# Editing a minibinder against an oxidoreductase domain

The target was a pyruvate/ketoisovalerate oxidoreductase catalytic domain-containing protein from unclassified Elusimicrobiota. Its site combined strands, adjoining loops and parts of helices.

Target sequence: MSVFNIYLCGVGGQGIGLLAAALAQAAERSGLKVIACDTHGLAQRGGVVSSHIRLGDGALTPLVPEGGADLVLALERLEALRGAAQYLKAGGKVFYYDTAYQPVSVRSGKAKYPSAEEVKKAVEELGGTAAAVNAGELRDPRMQNSALLGRLAAEGAVPGLAAGALEEVLKEIAPGASLEENLAIFRAAAKP

Starting 64-residue minibinder: SVESWARENYGLRVLEKKEVEEEGQTVWLLKVVDVDDKDEEIPEEVAVAVKNGKFLALYPVKDY

The two are predicted to dock like this:
């Protein structure tokens, strides 16, 4: 009956689709109903690259209600703030990858870049909690997905996932040449 | 109407529609084809975000 709402966002090229696929596949393997949508196929007509995932038998449509996300996942700090402001439910959680690179909009002067403390405070004012994830310098930016997945596993942030489901899906979707690196990043982030 | 909005903003012709009220929001689930398409294409499924009585954005439904 209950529905768990996940909103995922990032800047173009950060692999939001891969993160969404990993979560959706892990949920399906765990026996959860999954319904999802994204802006990927219509990015030229819309704004921010995002995905919506809704888990549970009660989910009828793929769109997370504004102010209704139990979980906001962002591949970048500014997008974490924007996604939380629009979608985060009171009591919800924000996990974001905190990178040293600033988005194009900040470098072009269109947006002020928030500090991590500003993001934390803003999320707390919305009634939620925020956690920054950083795995240091990554050889491949797609590896930030593995760090986020590891942190989600450690926190039990997605209720109803079978033990080890996120790691098993990562083994299947990570490129073979980088599999061991991605698993190491996942496992390091998954430590309590 | 959602048909006129989809045609005008996305170039899509609506073959099937369903209005769903869920968690305090209205979402339209549509099966669509390009407006210039013959009726032989497999339709795509999309969700339409509604806010304050307005159609805002169209989201392709995804199978992951």
């Amino acid at each position: 009956m209950s529905v768990f709402n996940i909103y995922l966002c990032g800047v173009g090229g950060q692999g939001i689709g891969l993160l969404a696929a990993a979560l959706a596949q892990a949920a399906e393997r765990s026996g959860l109903k999954v319904i999802a949508c994204d802006t990927h196929g219509l990015a030229q007509r819309g704004g921010v690259v995002s995905s919506h995932i809704r888990l549970g038998d009660g989910a009828l449509t793929p769109l997370v209600p504004e102010g209704g996300a139990d979980l906001v996942l962002a591949l970048e700090r500014l997008e974490a703030l924007r996604g939380a402001a629009q979608y985060l439910k009171a009591g919800g959680k924000v996990f974001y990858y905190d990178t040293a690179y600033q988005p194009v909009s900040v470098r072009s002067g269109k947006a002020k870049y928030p500090s991590a403390e500003e993001v934390k405070k803003a999320v707390e004012e919305l009634g939620g909690t925020a956690a920054a994830v950083n795995a240091g310098e990554l050889r491949d930016p797609r590896m930030q997905n593995s760090a986020l997945l590891g942190r989600l596993a450690a926190e039990g942030a997605v209720p109803g996932l079978a033990a080890g489901a996120l790691e098993e899906v990562l083994k299947e979707i990570a490129p073979g040449a980088s599999l061991e690196e991605n698993l190491a990043i996942f496992r390091a982030a998954a430590k309590p | 109407s959602v048909e006129s909005w989809a045609r005008e903003n996305y170039g899509l012709r609506v073959l099937e529609k369903k209005e769903v009220e869920e968690e305090g929001q209205t979402v339209w689930l549509l099966k669509v084809v390009d407006v210039d398409d013959k009726d032989e294409e497999i339709p795509e499924e999309v969700a339409v975000a509604v806010k304050n009585g307005k159609f805002l954005a169209l989201y392709p439904v995804k199978d992951y």

Initially, the binder's fourth strand and tail lay along target A36 to L42, while its first three strands met the target loop from L60 to E66. All structures and binding outcomes were computed from modelled interfaces rather than measured. Each step edited the best design so far, called the parent.

## Step 1: V20N/V27W

V20N/V27W yielded a binder predicted to grip the target far less firmly than the parent. Binder V20 had rested against target L60 and T61, and binder V27 against T61 and L63. The variant could not be placed reliably. Polar asparagine may have weakened the packing, or bulky tryptophan may have crowded the loop.

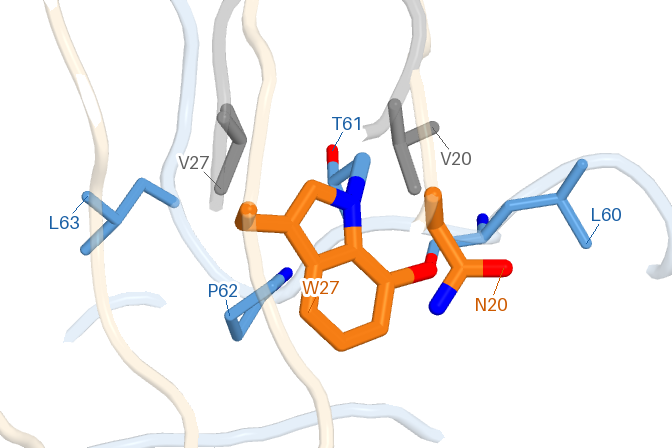
V20N/V27W beside target L60 to L63, with old side chains gray, new ones orange and target residues blue. Each close-up shows one of several predicted models, with close polar atoms joined by dashes; the text follows the consensus of the predictions, so the two can differ.

## Step 2: Y10N/E22Q

Y10N/E22Q appeared to leave predicted affinity much lower. Binder Y10 had only grazed target L42, whereas binder E22 had formed a salt bridge with target R54 and hydrogen bonds with L60 and T61. Losing that charge was a plausible cause, but the edits were not separated and no dependable complex emerged.

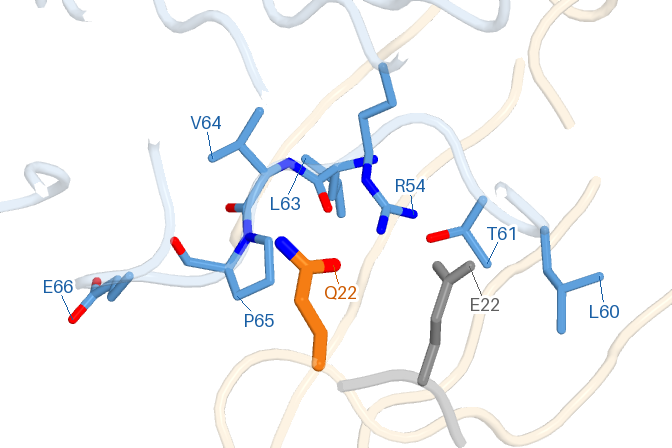
E22Q, overlaid on the parent's pose, near target R54, L60 and T61.

## Step 3: L58F

The takeaway for L58F was that predicted binding deteriorated sharply. Binder L58 had leaned against target L42, and the variant's placement was uncertain. Phenylalanine is also hydrophobic, so its larger, rigid ring may have been the difficulty.

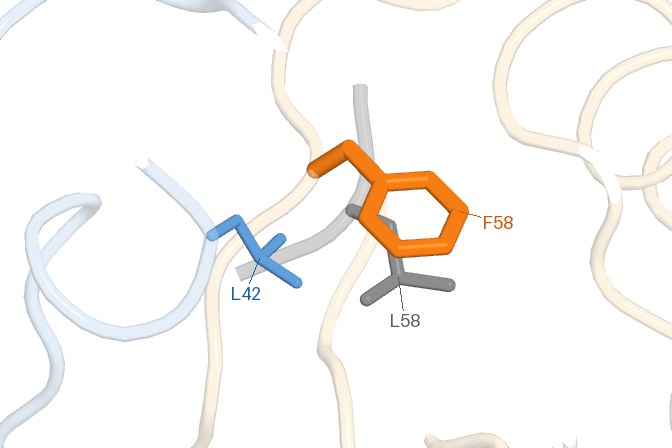
L58F beside target L42.

## Step 4: Y64M

The computed binding call for Y64M was a large loss. At the binder's tail, Y64 had nestled among target A20, A21, A24 and A36 and hydrogen-bonded to D38 and S51. Methionine lacks both ring and hydroxyl, which might explain why no convincing bound arrangement was found.

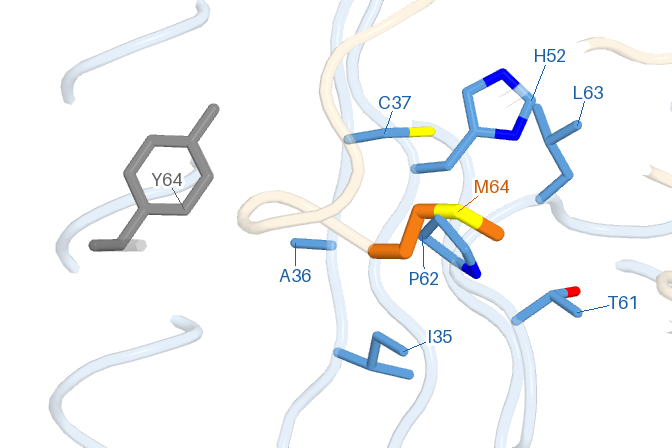
Y64M, overlaid on the parent's pose, with target A36, C37 and H52.

## Step 5: Q25R/K62R

Q25R/K62R was predicted to benefit binding. On the binder's second strand, R25 kept glutamine's hydrogen bond to the target L63 backbone and added packing there, despite approaching positively charged target R54. In the tail, binder R62 retained lysine's contacts and gained a salt bridge with target D38. Either edit could have helped, and the pair was carried forward.

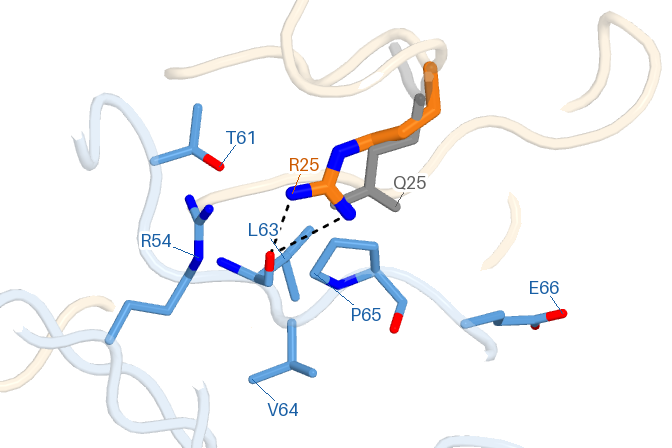
Q25R near target R54, L63 and P65.

## Step 6: E23S

For E23S, the prediction was essentially no change in binding. This binder loop position lost its salt bridge with target R54 but still touched P65. The bridge seemed dispensable, perhaps because exposed ion pairs compete with water. The parent was retained.

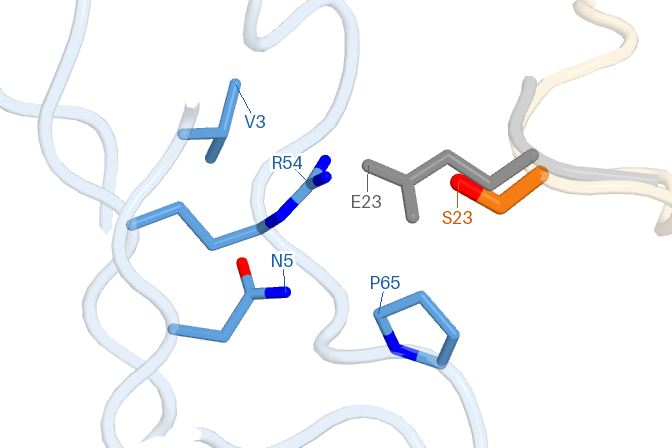
E23S near target N5, R54 and P65.

## Step 7: A57I/Y59A

A57I/Y59A produced a binder expected to hold the target less firmly than the parent. On the fourth strand, binder Y59 had covered target C37, D38 and L63; alanine reached only C37 and T39. Binder I57 merely brushed target Y87, and binder V27 lost target L63. Thinner packing probably contributed, and the pair was dropped.

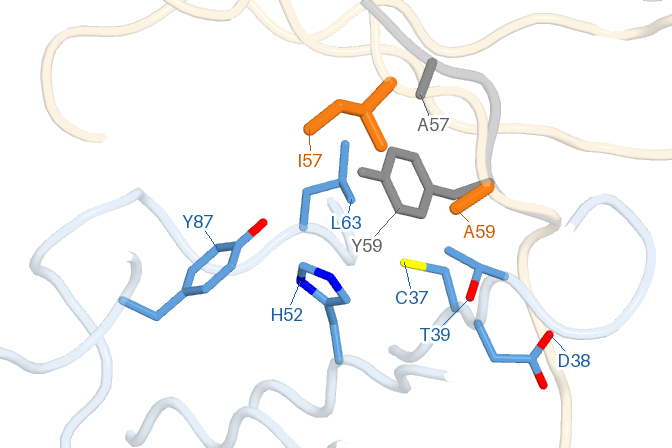
A57I/Y59A with target C37, T39, L63 and Y87.

## Step 8: L29W/R62Y

L29W/R62Y seemed to leave modelled affinity far lower. Binder L29, on the second strand, had contacted target T61, and binder R62 had paired with target D38. Tryptophan may have been too large, and tyrosine could not supply a salt bridge, but without a trustworthy complex the cause remained unresolved.

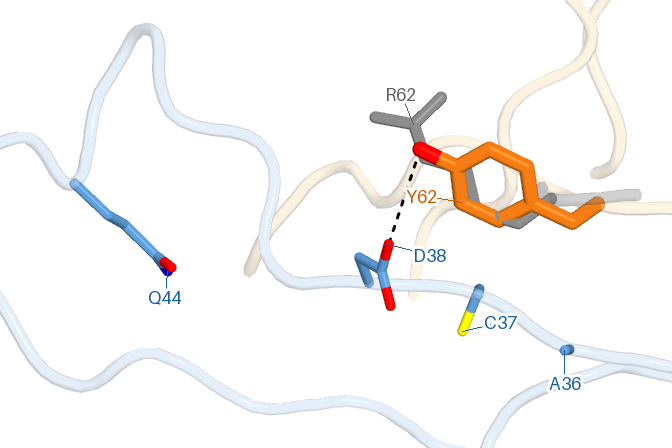
R62Y near target A36, C37 and D38.

## Step 9: Y59A

For Y59A alone, the finding was that predicted binding deteriorated. Binder A59 kept contact with target C37 but gave up D38 and L63. In this parent, the ring apparently supplied useful packing, so tyrosine stayed.

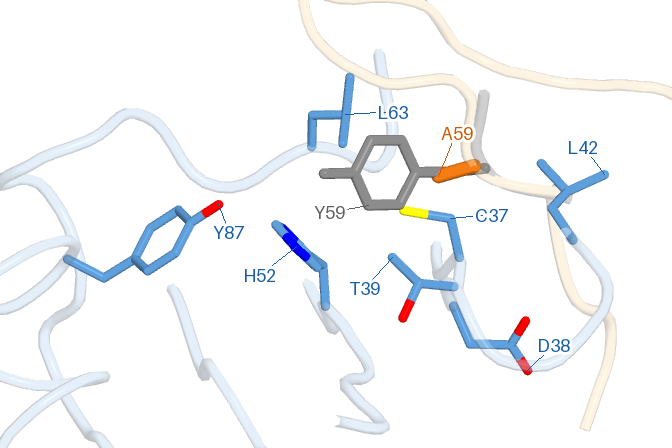
Y59A with target C37, D38 and L63.

## Step 10: R25A/A49E

The predicted verdict on R25A/A49E was a loss in binding. Binder A25 surrendered arginine's hydrogen bond and packing along the target loop at L63 and P65. On the third strand, binder A49 had scarcely reached target L63, and glutamate brought negative charge near target E66. Lost contact, repulsion or both could have been responsible.

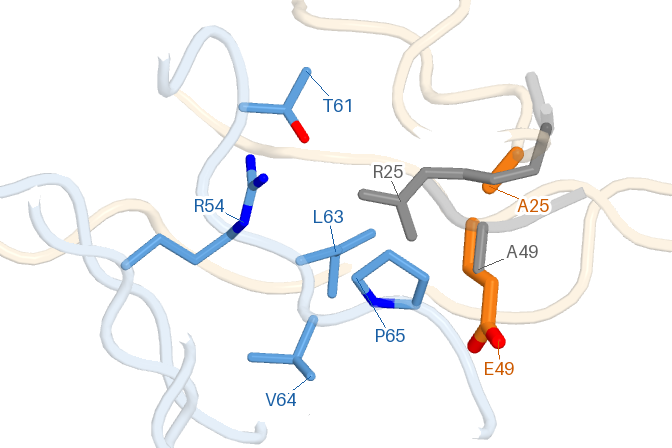
R25A/A49E with target R54, L63 and P65.

## Step 11: A57I/P60R

A57I/P60R was expected to be beneficial for binding relative to the parent. Binder I57 lightly touched target T39 and A43, while binder R60 preserved proline's backbone hydrogen bond with target D38 and its contact with H40.

Elsewhere, binder Y10 and L12 gained packing against target A43 and L42, respectively, and binder R25 bonded to the target V64 backbone, although binder Y64 lost its bond to target S51. Replacing proline, which restricts a strand's backbone, may have let the interface resettle, but this step did not separate the edits. Both were carried forward.

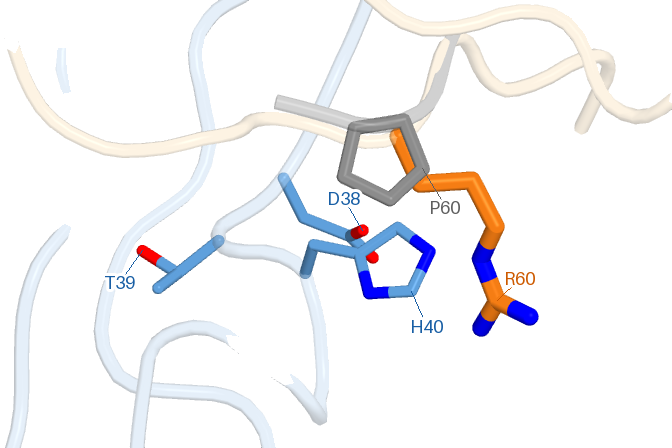
P60R beside target D38, T39 and H40.

## Step 12: L12I

For L12I, the forecast was about the same binding. On the binder's first strand, isoleucine only skimmed target L42, where leucine had sat more closely. That contact apparently mattered little, and the edit was not kept.

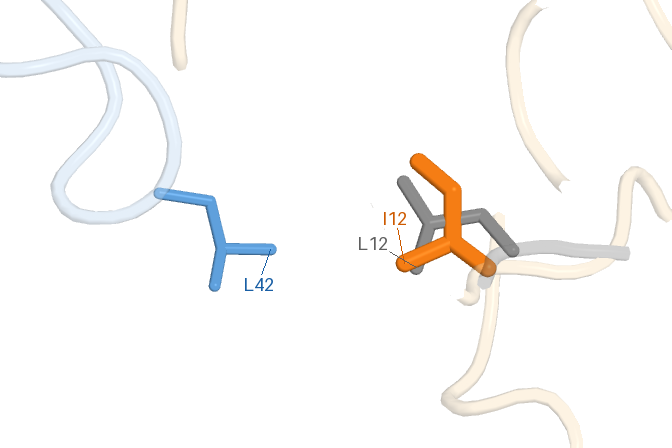
L12I beside target L42.

## Step 13: Y59A

Y59A, made on the parent carrying I57 and R60, yielded a binder predicted to grip more firmly. Binder A59 kept target C37 and D38 but relinquished T39, H52 and L63. Its neighbours gained contacts: I57 with target L63, L58 with target L42, and R60 through a hydrogen bond to the target H40 backbone. Binder Y10, L12 and V27 lost some packing.

This variant became the parent. It differed from the step 7 variant only by P60R, suggesting that removing the ring let the strand settle favorably once arginine had replaced proline.

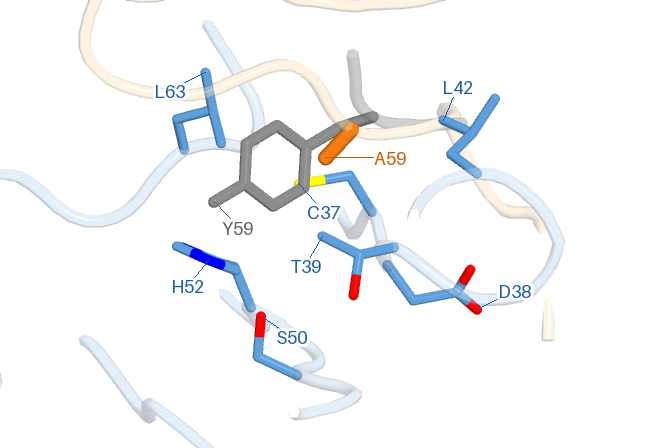
Y59A with target C37, D38, H52 and L63.

## Step 14: A59I/R62N

A59I/R62N appeared to leave computed affinity much lower. Binder I59 regained target T39, H52 and L63, so touching more residues did not ensure a better design. Binder N62 kept the backbone bond to target A36, but traded the D38 salt bridge for a hydrogen bond and lost packing against C37 and D38. Binder R25 and Y64 also lost bonds to target V64 and S51, respectively. Lost charge or renewed bulk may have been costly.

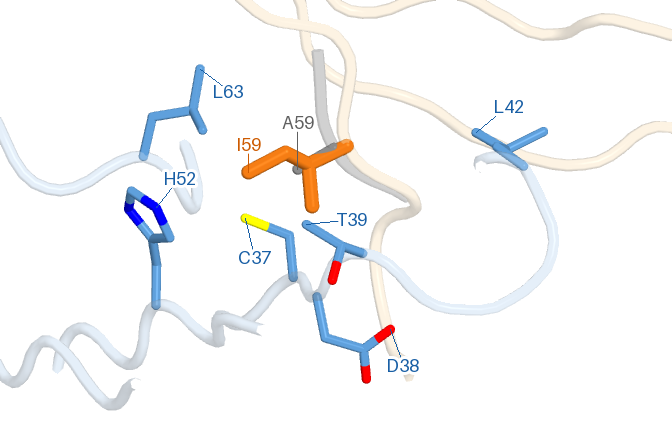
A59I with target C37, T39, H52 and L63.

## Step 15: R62Y

The takeaway for R62Y alone was that modelled binding worsened. Binder Y62 maintained the backbone bond to target A36 but lost the D38 salt bridge and the packing against C37 and D38. This suggested that arginine's side chain contributed beyond the backbone pairing.

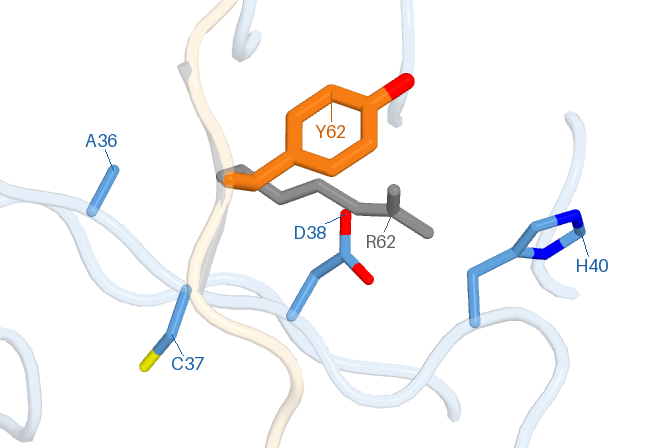
R62Y beside target A36, C37 and D38.

## Step 16: L58Y/R60K

The predicted binding call for L58Y/R60K was a heavy loss. Binder Y58 left target L42 and made only glancing contact with D38 to H40. Binder K60 kept the backbone pairing with target D38 but lost the hydrogen bond to H40. A salt bridge gained between binder K51 and target E66 did not compensate. As in step 3, a ring at binder position 58 may have fitted poorly, though lysine could have shared the blame.

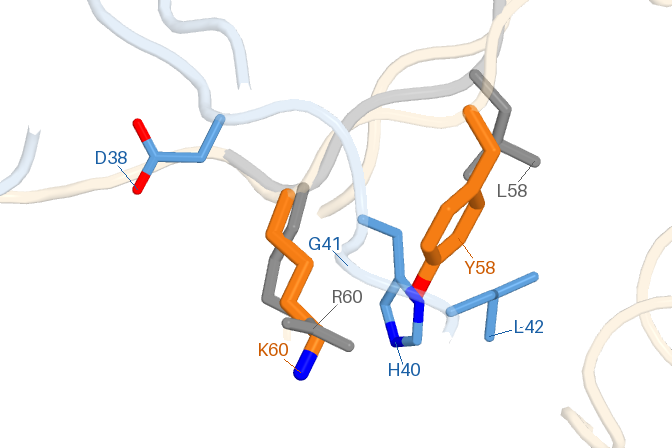
L58Y/R60K with target D38, H40 and L42.

## The design carrying Q25R/A57I/Y59A/P60R/K62R

The step 13 design was the best overall, with a confidently modelled interface and far better predicted binding than the start.

Final sequence: SVESWARENYGLRVLEKKEVEEEGRTVWLLKVVDVDDKDEEIPEEVAVAVKNGKFLILARVRDY

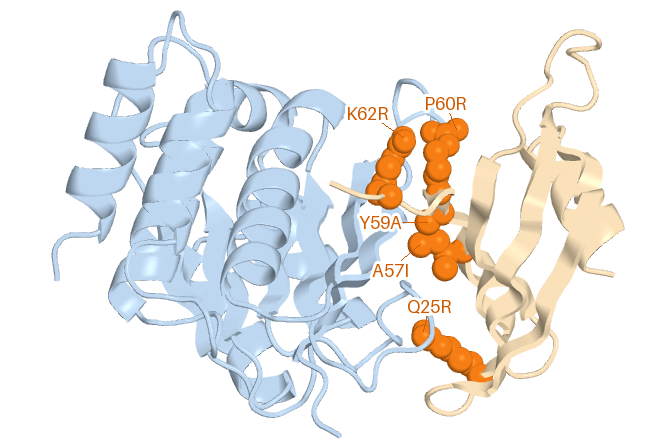
The final complex, with the target pale blue, the binder pale orange and side chains differing from the start as orange spheres.

## What the target wanted from a binder

The predictions favored backbone pairing of binder positions 60 and 62 with target D38 and A36, with arginine at both: R60 to reach the target H40 backbone and R62 to complement acidic D38. They preferred binder L58 against target L42, and binder Y64 among the target's alanines. Alanine at binder position 59 was favored only in the design that also carried I57 and R60; beside P60, tyrosine fared better.

Along the target's L60 to P65 loop, the favored designs kept aliphatic binder residues at 20, 27 and 29, glutamate at 22 facing target R54, and arginine at 25 bonding to the backbone, although these positions were tested only in paired edits. Binder positions 12 and 23 tolerated the replacements tried.

The predictions argued against aromatic rings at binder position 58, methionine at 64 and uncharged residues at 62 and, less conclusively, against tryptophan at 27 or 29 and an acid near target E66.